The target is a RimI-like enzyme from Cytophagales, annotated as a ribosomal protein S18 acetylase. The site spans an acidic helical face, neighbouring strands and a loop.

Target sequence, possibly one domain of the protein: MENNLQIIEYQPLYKDDFKRINVEWIETYFKIEPHDLEQLEAPEDIINGGGQIFLAKLGDEIVGTSALIHDGDGVYELAKMGVTPKAQGLGLGKKLCVKTIEEAKVRKAKSLYLVSNRSLTPAITMYSSIGFVEVPLKSNLYERGNIKMEYPI

The starting design, a 68-residue minibinder: MVTPEDMARAARLIEEALDRGDPNRALEVLVELKRQIARDPGNRPAPEVAAYLKARIRQYLKAHGLIQ

Here is the predicted structure of the unmutated complex.
């Protein structure tokens, strides 16, 4: 029943979709922070910096995103994960997350981590089920960030 | 039109923000500069200056443990 579902790589055509989907969940639960704007308004910087952005396309509509951000020295961050409300319940978050992990492995990542918020229980549960493990969070740039998880690469 | 003075002013504001330990303010300045550049796409030096300023902010963030 998912014949029209595709996971694709970012293209400039989808810049506004990437921003829209992430602004939607961030503003639902938190507030947009300067680091969000820096990333969401310049997705080409993620690509050019050695990362990648994946999009879930259902028919002609972009309904989900995930980003693999290269922080340098083989350290990668999974970030900007979002699925639109009407496409939730289809397992798209897990598919995007798994795709992003696979890409980190292809790029020979030395480490892969994420920073999230404990109140996002469905997301935290999903990350744990995939194999992410909570690690100490010393400090971080996002005011909303209060949990760090690493994937055992 | 993004001028050399606009870019110099953004650089000063960013360094002042980092000097006082306010990297989120530095990122705000960078975002605003990049928005100005997007409105004037013919300005060849401005994108490279913005990339340099982003790298400077990231260097600060790494040095202070705010990113890996």
């Amino acid at each position: 029943m998912e014949n029209n579902l595709q996971i694709i790589e970012y293209q400039p055509l989808y810049k506004d979709d990437f921003k829209r989907i992430n602004v939607e969940w961030i503003e639902t639960y938190f507030k947009i922070e300067p680091h969000d704007l820096e990333q969401l308004e310049a997705p080409e910087d993620i690509i050019n910096g050695g990362g990648q952005i994946f999009l879930a396309k259902l028919g002609d509509e972009i309904v989900g995103t995930s980003a693999l951000i290269h922080d340098g020295d083989g350290v990668y961050e999974l970030a900007k994960m979002g699925v639109t409300p009407k496409a939730q319940g289809l397992g798209l978050g897990k598919k995007l997350c798994v795709k992003t992990i696979e890409e980190a492995k292809v790029r020979k990542a030395k480490s892969l981590y994420l920073v999230s918020n404990r109140s996002l229980t469905p997301a935290i549960t999903m990350y744990s089920s995939i194999g992410f493990v909570e690690v100490p969070l010393k400090s971080n740039l996002y005011e909303r960030g209060n949990i760090k998880m690493e994937y055992p690469i | 039109m993004v001028t050399p003075e606009d870019m110099a002013r953004a650089a000063r504001l960013i360094e002042e923000a980092l000097d006082r330990g306010d990297p989120n303010r530095a990122l705000e300045v960078l975002v605003e500069l990049k928005r100005q550049i997007a409105r004037d796409p013919g300005n060849r030096p401005a994108p490279e200056v913005a990339a340099y300023l982003k790298a400077r902010i990231r260097q600060y963030l790494k040095a202070h443990g705010l990113i890996q």

The binder's second helix lies against the target's P34, H35 and E38, while its third helix and tail reach the target's D71 and S139–L141 loop. Every structure and binding effect here is computed rather than measured. Mutations are always in the binder, and each design builds on the current lead, initially the starting sequence.

If L30A/K34R/K54R/H64R were made, would predicted binding suffer?

Result: Yes, severely. In the lead, K34 and K54 form salt bridges with the target's E38 and D45, while L30 and H64 only graze target E38 and S139, respectively. The variant has no reliable pose, and this design alone cannot tell us which mutation is responsible.

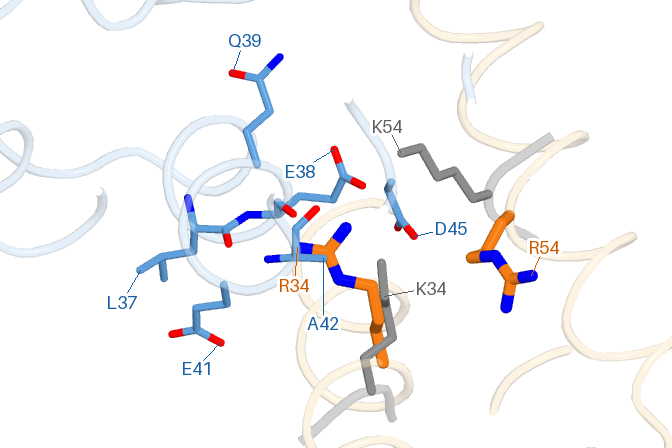
K34R and K54R overlaid on the lead's pose near target E38 and D45, with old side chains gray, new ones orange and target residues blue. Only one of the repeated predictions is pictured each time, with dashes for its possible hydrogen bonds; the text follows the consensus of the predictions, so the two can differ.

Is E28A positive, negative or null for predicted affinity?

Result: Strongly negative. E28, on the second helix, rests against the target's P34, and with alanine the binder finds no convincing placement. The longer side chain may be needed to cover the proline ring.

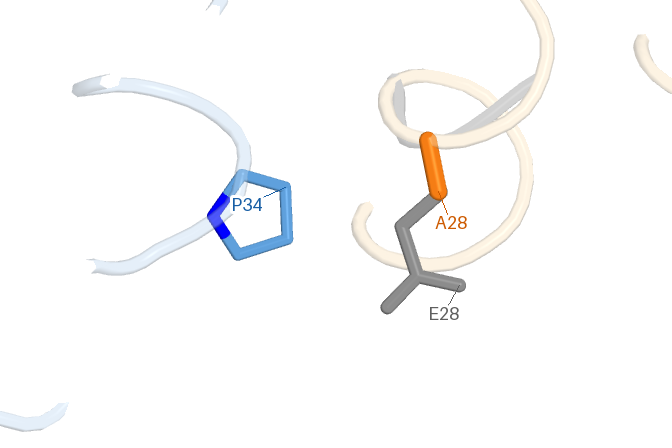
E28A overlaid on the lead's pose beside target P34.

Is R58I worth pursuing for binding?

Result: No, it is predicted to bind far worse. From the third helix, R58 makes a salt bridge with the target's D71 and hydrogen-bonds to its backbone. An isoleucine side chain can do neither, which probably explains the loss of a dependable pose.

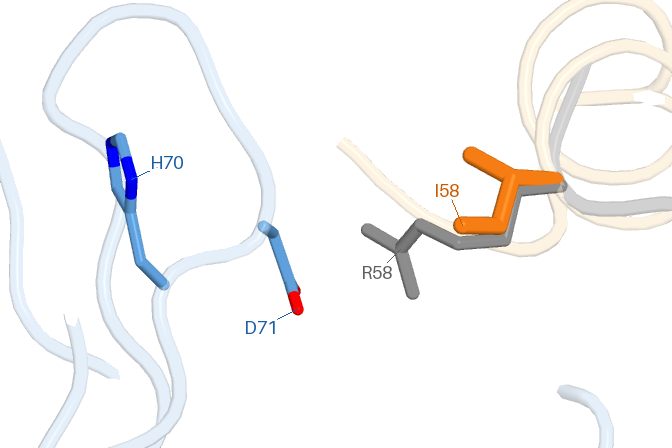
R58I overlaid on the lead's pose near target H70 and D71.

How would you describe the impact of E28D/L30Y/L61F/Q68H?

Result: Very negative for predicted binding. The mutations shorten E28 beside target P34 and put rings at the marginal L30, at L61 against target L141, and at Q68 against target V75 and Y113. No trustworthy complex emerges, so their effects cannot be separated.

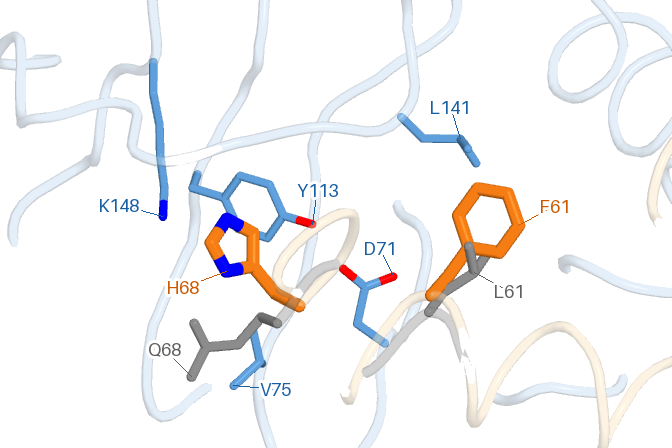
L61F and Q68H overlaid on the lead's pose near target V75, Y113 and L141.

In short, what is the expected effect of L27N/K54R/R58Y/Q68D?

Result: It is expected to diminish binding sharply, and the pose becomes uncertain. L27 normally nestles among the target's P34, H35, E38 and L141. Making it polar could be costly, as could losing R58's charge or adding an acid at the tail, but none is tested alone here.

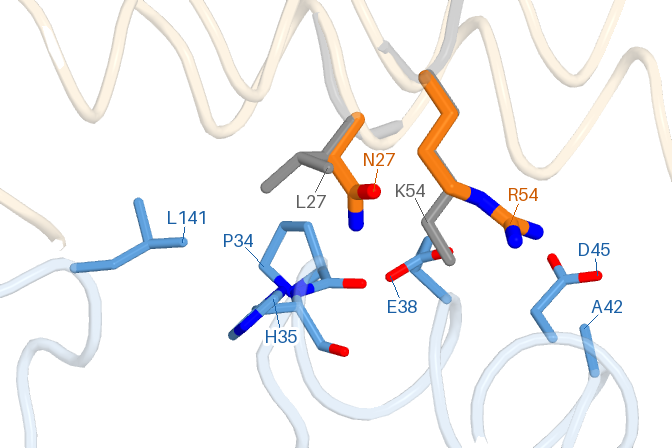
L27N and K54R overlaid on the lead's pose near target P34, E38, D45 and L141.

Would modelled binding suffer with L66S?

Result: Yes, it would. The tail's L66 leans on the target's S139 and N140, and serine trades that packing for a hydrogen bond to S139. The new bond apparently does not repay the lost nonpolar surface.

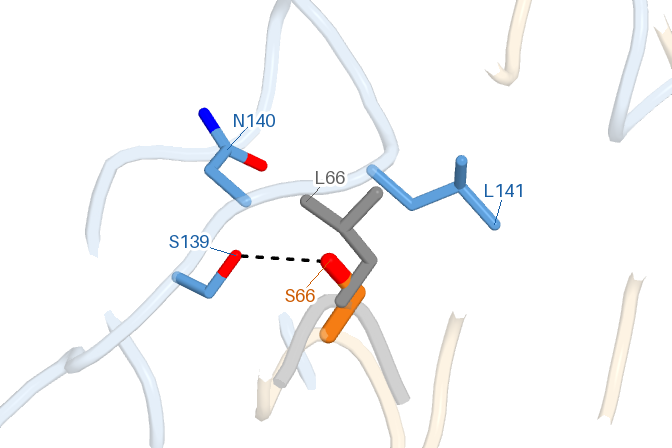
L66S beside target S139, N140 and L141.

How does N24L rate for predicted affinity?

Result: Strongly negative. N24, early in the second helix, touches the target's P34. Leucine might seem a natural partner for proline, yet the variant has no credible pose. This spot may need a small or polar side chain.

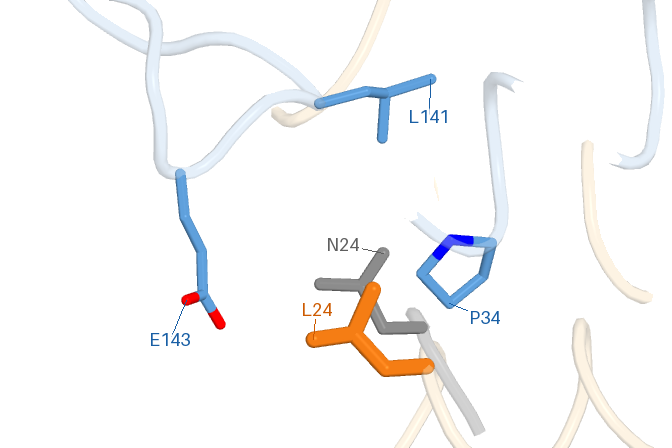
N24L near target P34, L141 and E143.

Is the K34R variant worth pursuing?

Result: Yes, it is predicted to bind better, and it becomes the current lead. Lysine bridges the target's E38 and D45, whereas arginine pairs only with D45. Its broad guanidinium group may fit that carboxylate better, but the contacts alone do not explain the gain.

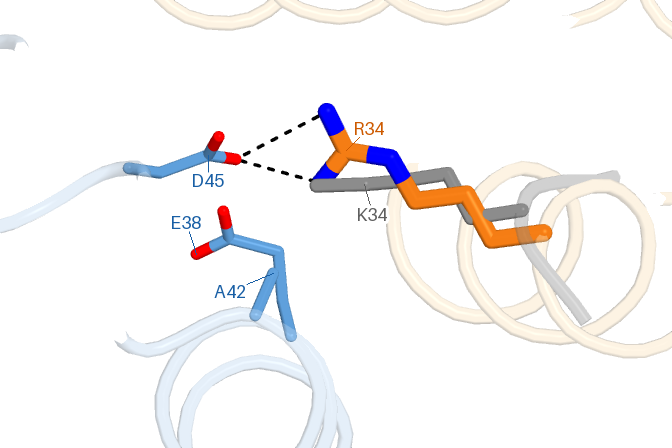
K34R near target E38, A42 and D45.

What impact does K54R have on binding?

Result: Positive, the prediction says, so it is carried forward. Arginine on the third helix keeps lysine's salt bridges to target E38 and D45 and also lies against D45, suggesting a snugger fit. Since the lead now holds both K34R and K54R, the first design's failure points to L30A, H64R or the pair.

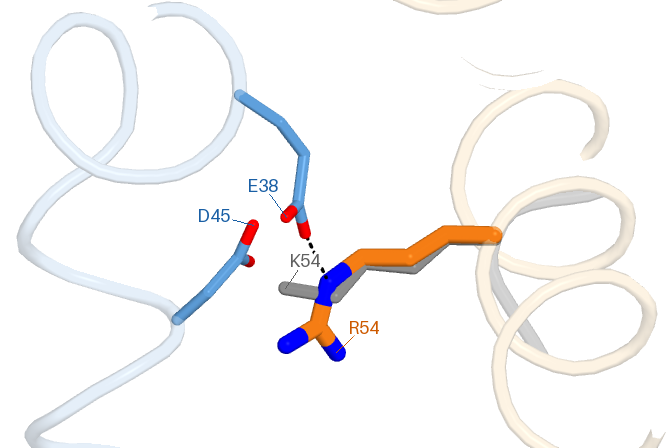
K54R beside target E38 and D45.

What should we expect from I37V/P47Q/K62N/G65R?

Result: It is expected to enhance binding, and all four mutations join the lead. Positions 37 and 47 make no lasting target contact before or after. K62, by now salt-bridged to target D73, gives way to an asparagine that hydrogen-bonds to the backbone of target D71. R65 keeps glycine's backbone bond to target S139, though it brings a like charge near target K138.

The tail also shifts. L66 gains a backbone hydrogen bond to target L141, and Q68 swaps packing against target Y113 for backbone bonds to target Y113 and K148. A better-seated tail may explain the gain, but no single mutation can be credited.

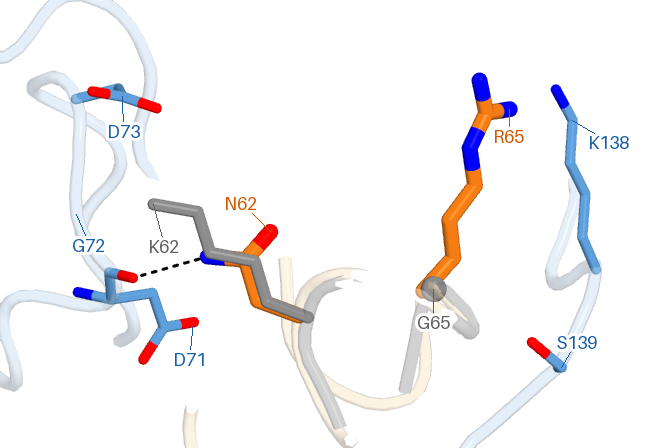
K62N and G65R near target D71, D73, K138 and S139.

If L27K/L30F/R54E/Q68I were made, would computed binding suffer?

Result: Yes, badly, with no reliable placement left. Lysine puts a charge at L27's packed position, and glutamate at 54 would face the acidic target E38 and D45. Either is a plausible cause, though the changes at L30 and Q68 may contribute.

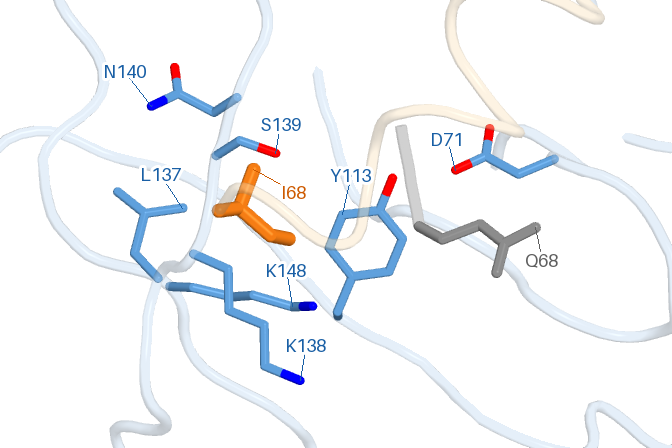
Q68I overlaid on the lead's pose near target D71, Y113 and K148.

Would you rate R54Y positive, negative or null?

Result: Negative for predicted affinity. Tyrosine still touches the target's E38 and D45 but forfeits the salt bridges, and a new hydrogen bond from the binder's R34 to the backbone of target E38 does not compensate. Positive charge seems to matter here.

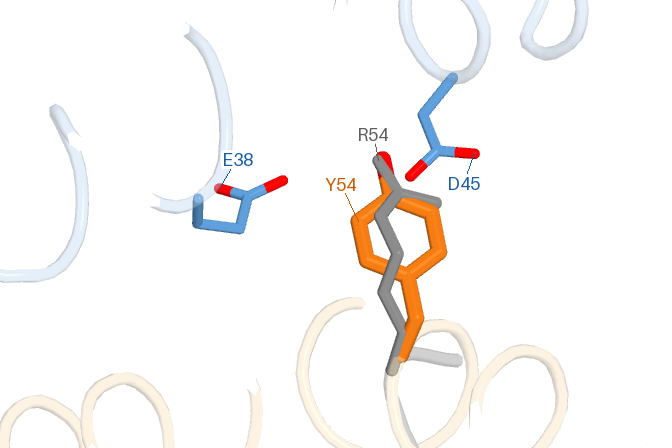
R54Y beside target E38 and D45.

Is Q68M worth pursuing?

Result: Not for binding, which is predicted to stay about the same, so the lead keeps Q68. Methionine preserves the backbone hydrogen bonds to target D71, Y113 and K148, still rests against D71 and V75, and adds contact with target G72. The binder's N62 and L66 lose their hydrogen bonds, while R65 escapes the nearby like charge. These changes may roughly cancel.

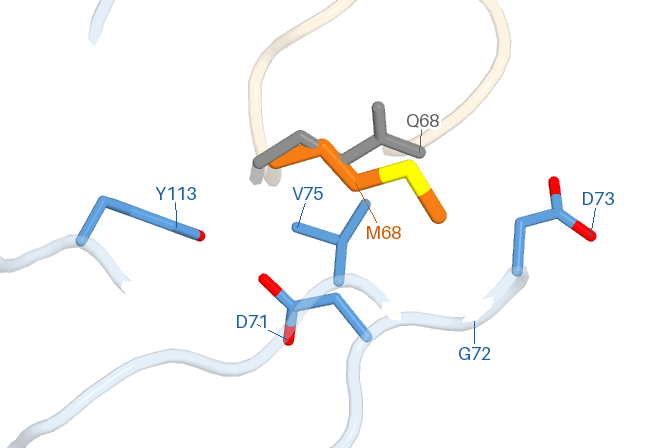
Q68M near target D71, G72, V75 and Y113.

How would you describe the effect of N24F?

Result: Very negative for modelled binding. As with leucine, replacing the asparagine beside target P34 leaves no convincing pose. Both failures suggest that larger hydrophobic groups are unwelcome here.

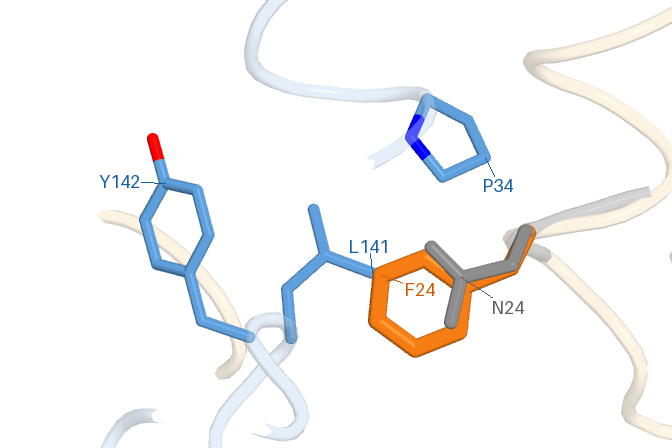
N24F overlaid on the lead's pose near target P34, L141 and Y142.

Briefly, what is L27F expected to do?

Result: It is expected to diminish binding. Phenylalanine touches the same target residues as leucine (P34, H35, E38 and L141), and the binder's R34 regains a salt bridge to E38. However, L66 loses its contact with target N140 and its backbone bond to target L141. The larger ring may nudge the tail out of place.

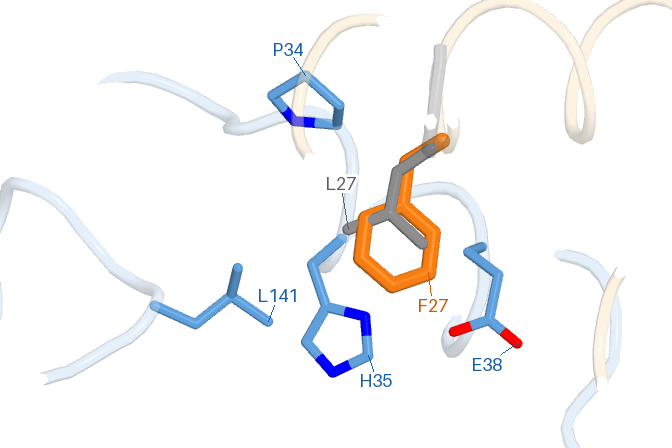
L27F among target P34, H35, E38 and L141.

Would P23I hurt predicted binding?

Result: Yes, greatly. P23, at the start of the second helix, sits against the target's L141, which isoleucine only brushes. The binder's L27 and L66 also lose their packing and backbone bond, respectively, with L141. Proline's rigid ring probably helps organize this whole corner.

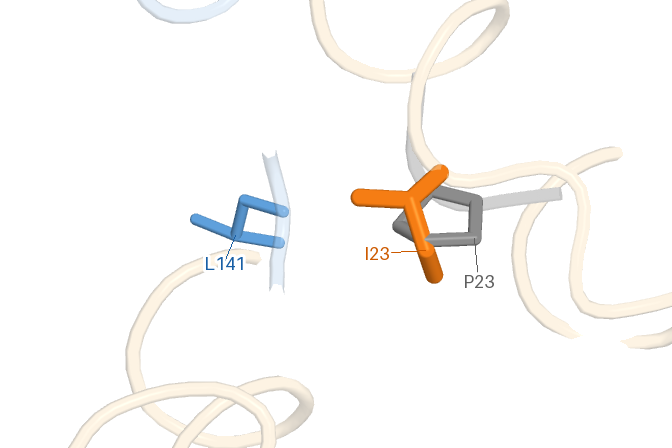
P23I beside target L141.

The best design overall carries K34R/I37V/P47Q/K54R/K62N/G65R. It has a confidently modelled interface and is predicted to bind far better than the start.

Final sequence: MVTPEDMARAARLIEEALDRGDPNRALEVLVELRRQVARDPGNRPAQEVAAYLRARIRQYLNAHRLIQ

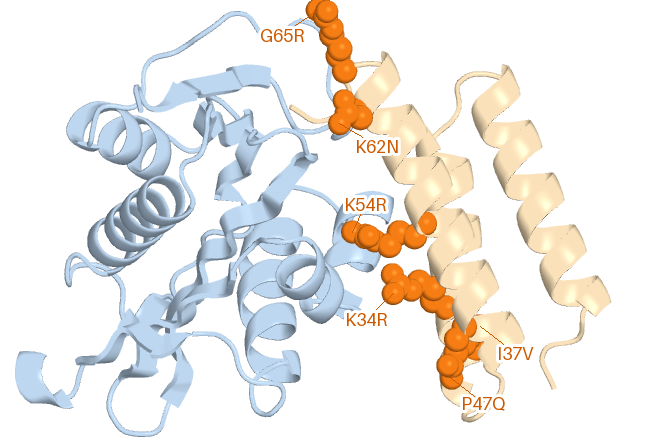
The final complex, with the target pale blue, the binder pale orange and side chains that differ from the start as orange spheres.

The predictions favor a binder that meets this target's acids with positive charge: arginine rather than lysine at 34 and 54, facing the target's E38/D45 patch, and R58 at target D71. The binder's R35 also pairs with target E41, though it was never varied.

Around the target's P34 and L141, they favor a close fit from the binder's P23, N24, L27 and E28, with V31 and L61 packing alongside. The tail does best with leucine at 66 and its backbone bonded to the target, while position 68 accepts glutamine or methionine. The changes to avoid are removing the positive charge at 54 or 58, adding hydrophobic bulk at 24 or 27, trimming 28 or 66, and giving up the proline at 23.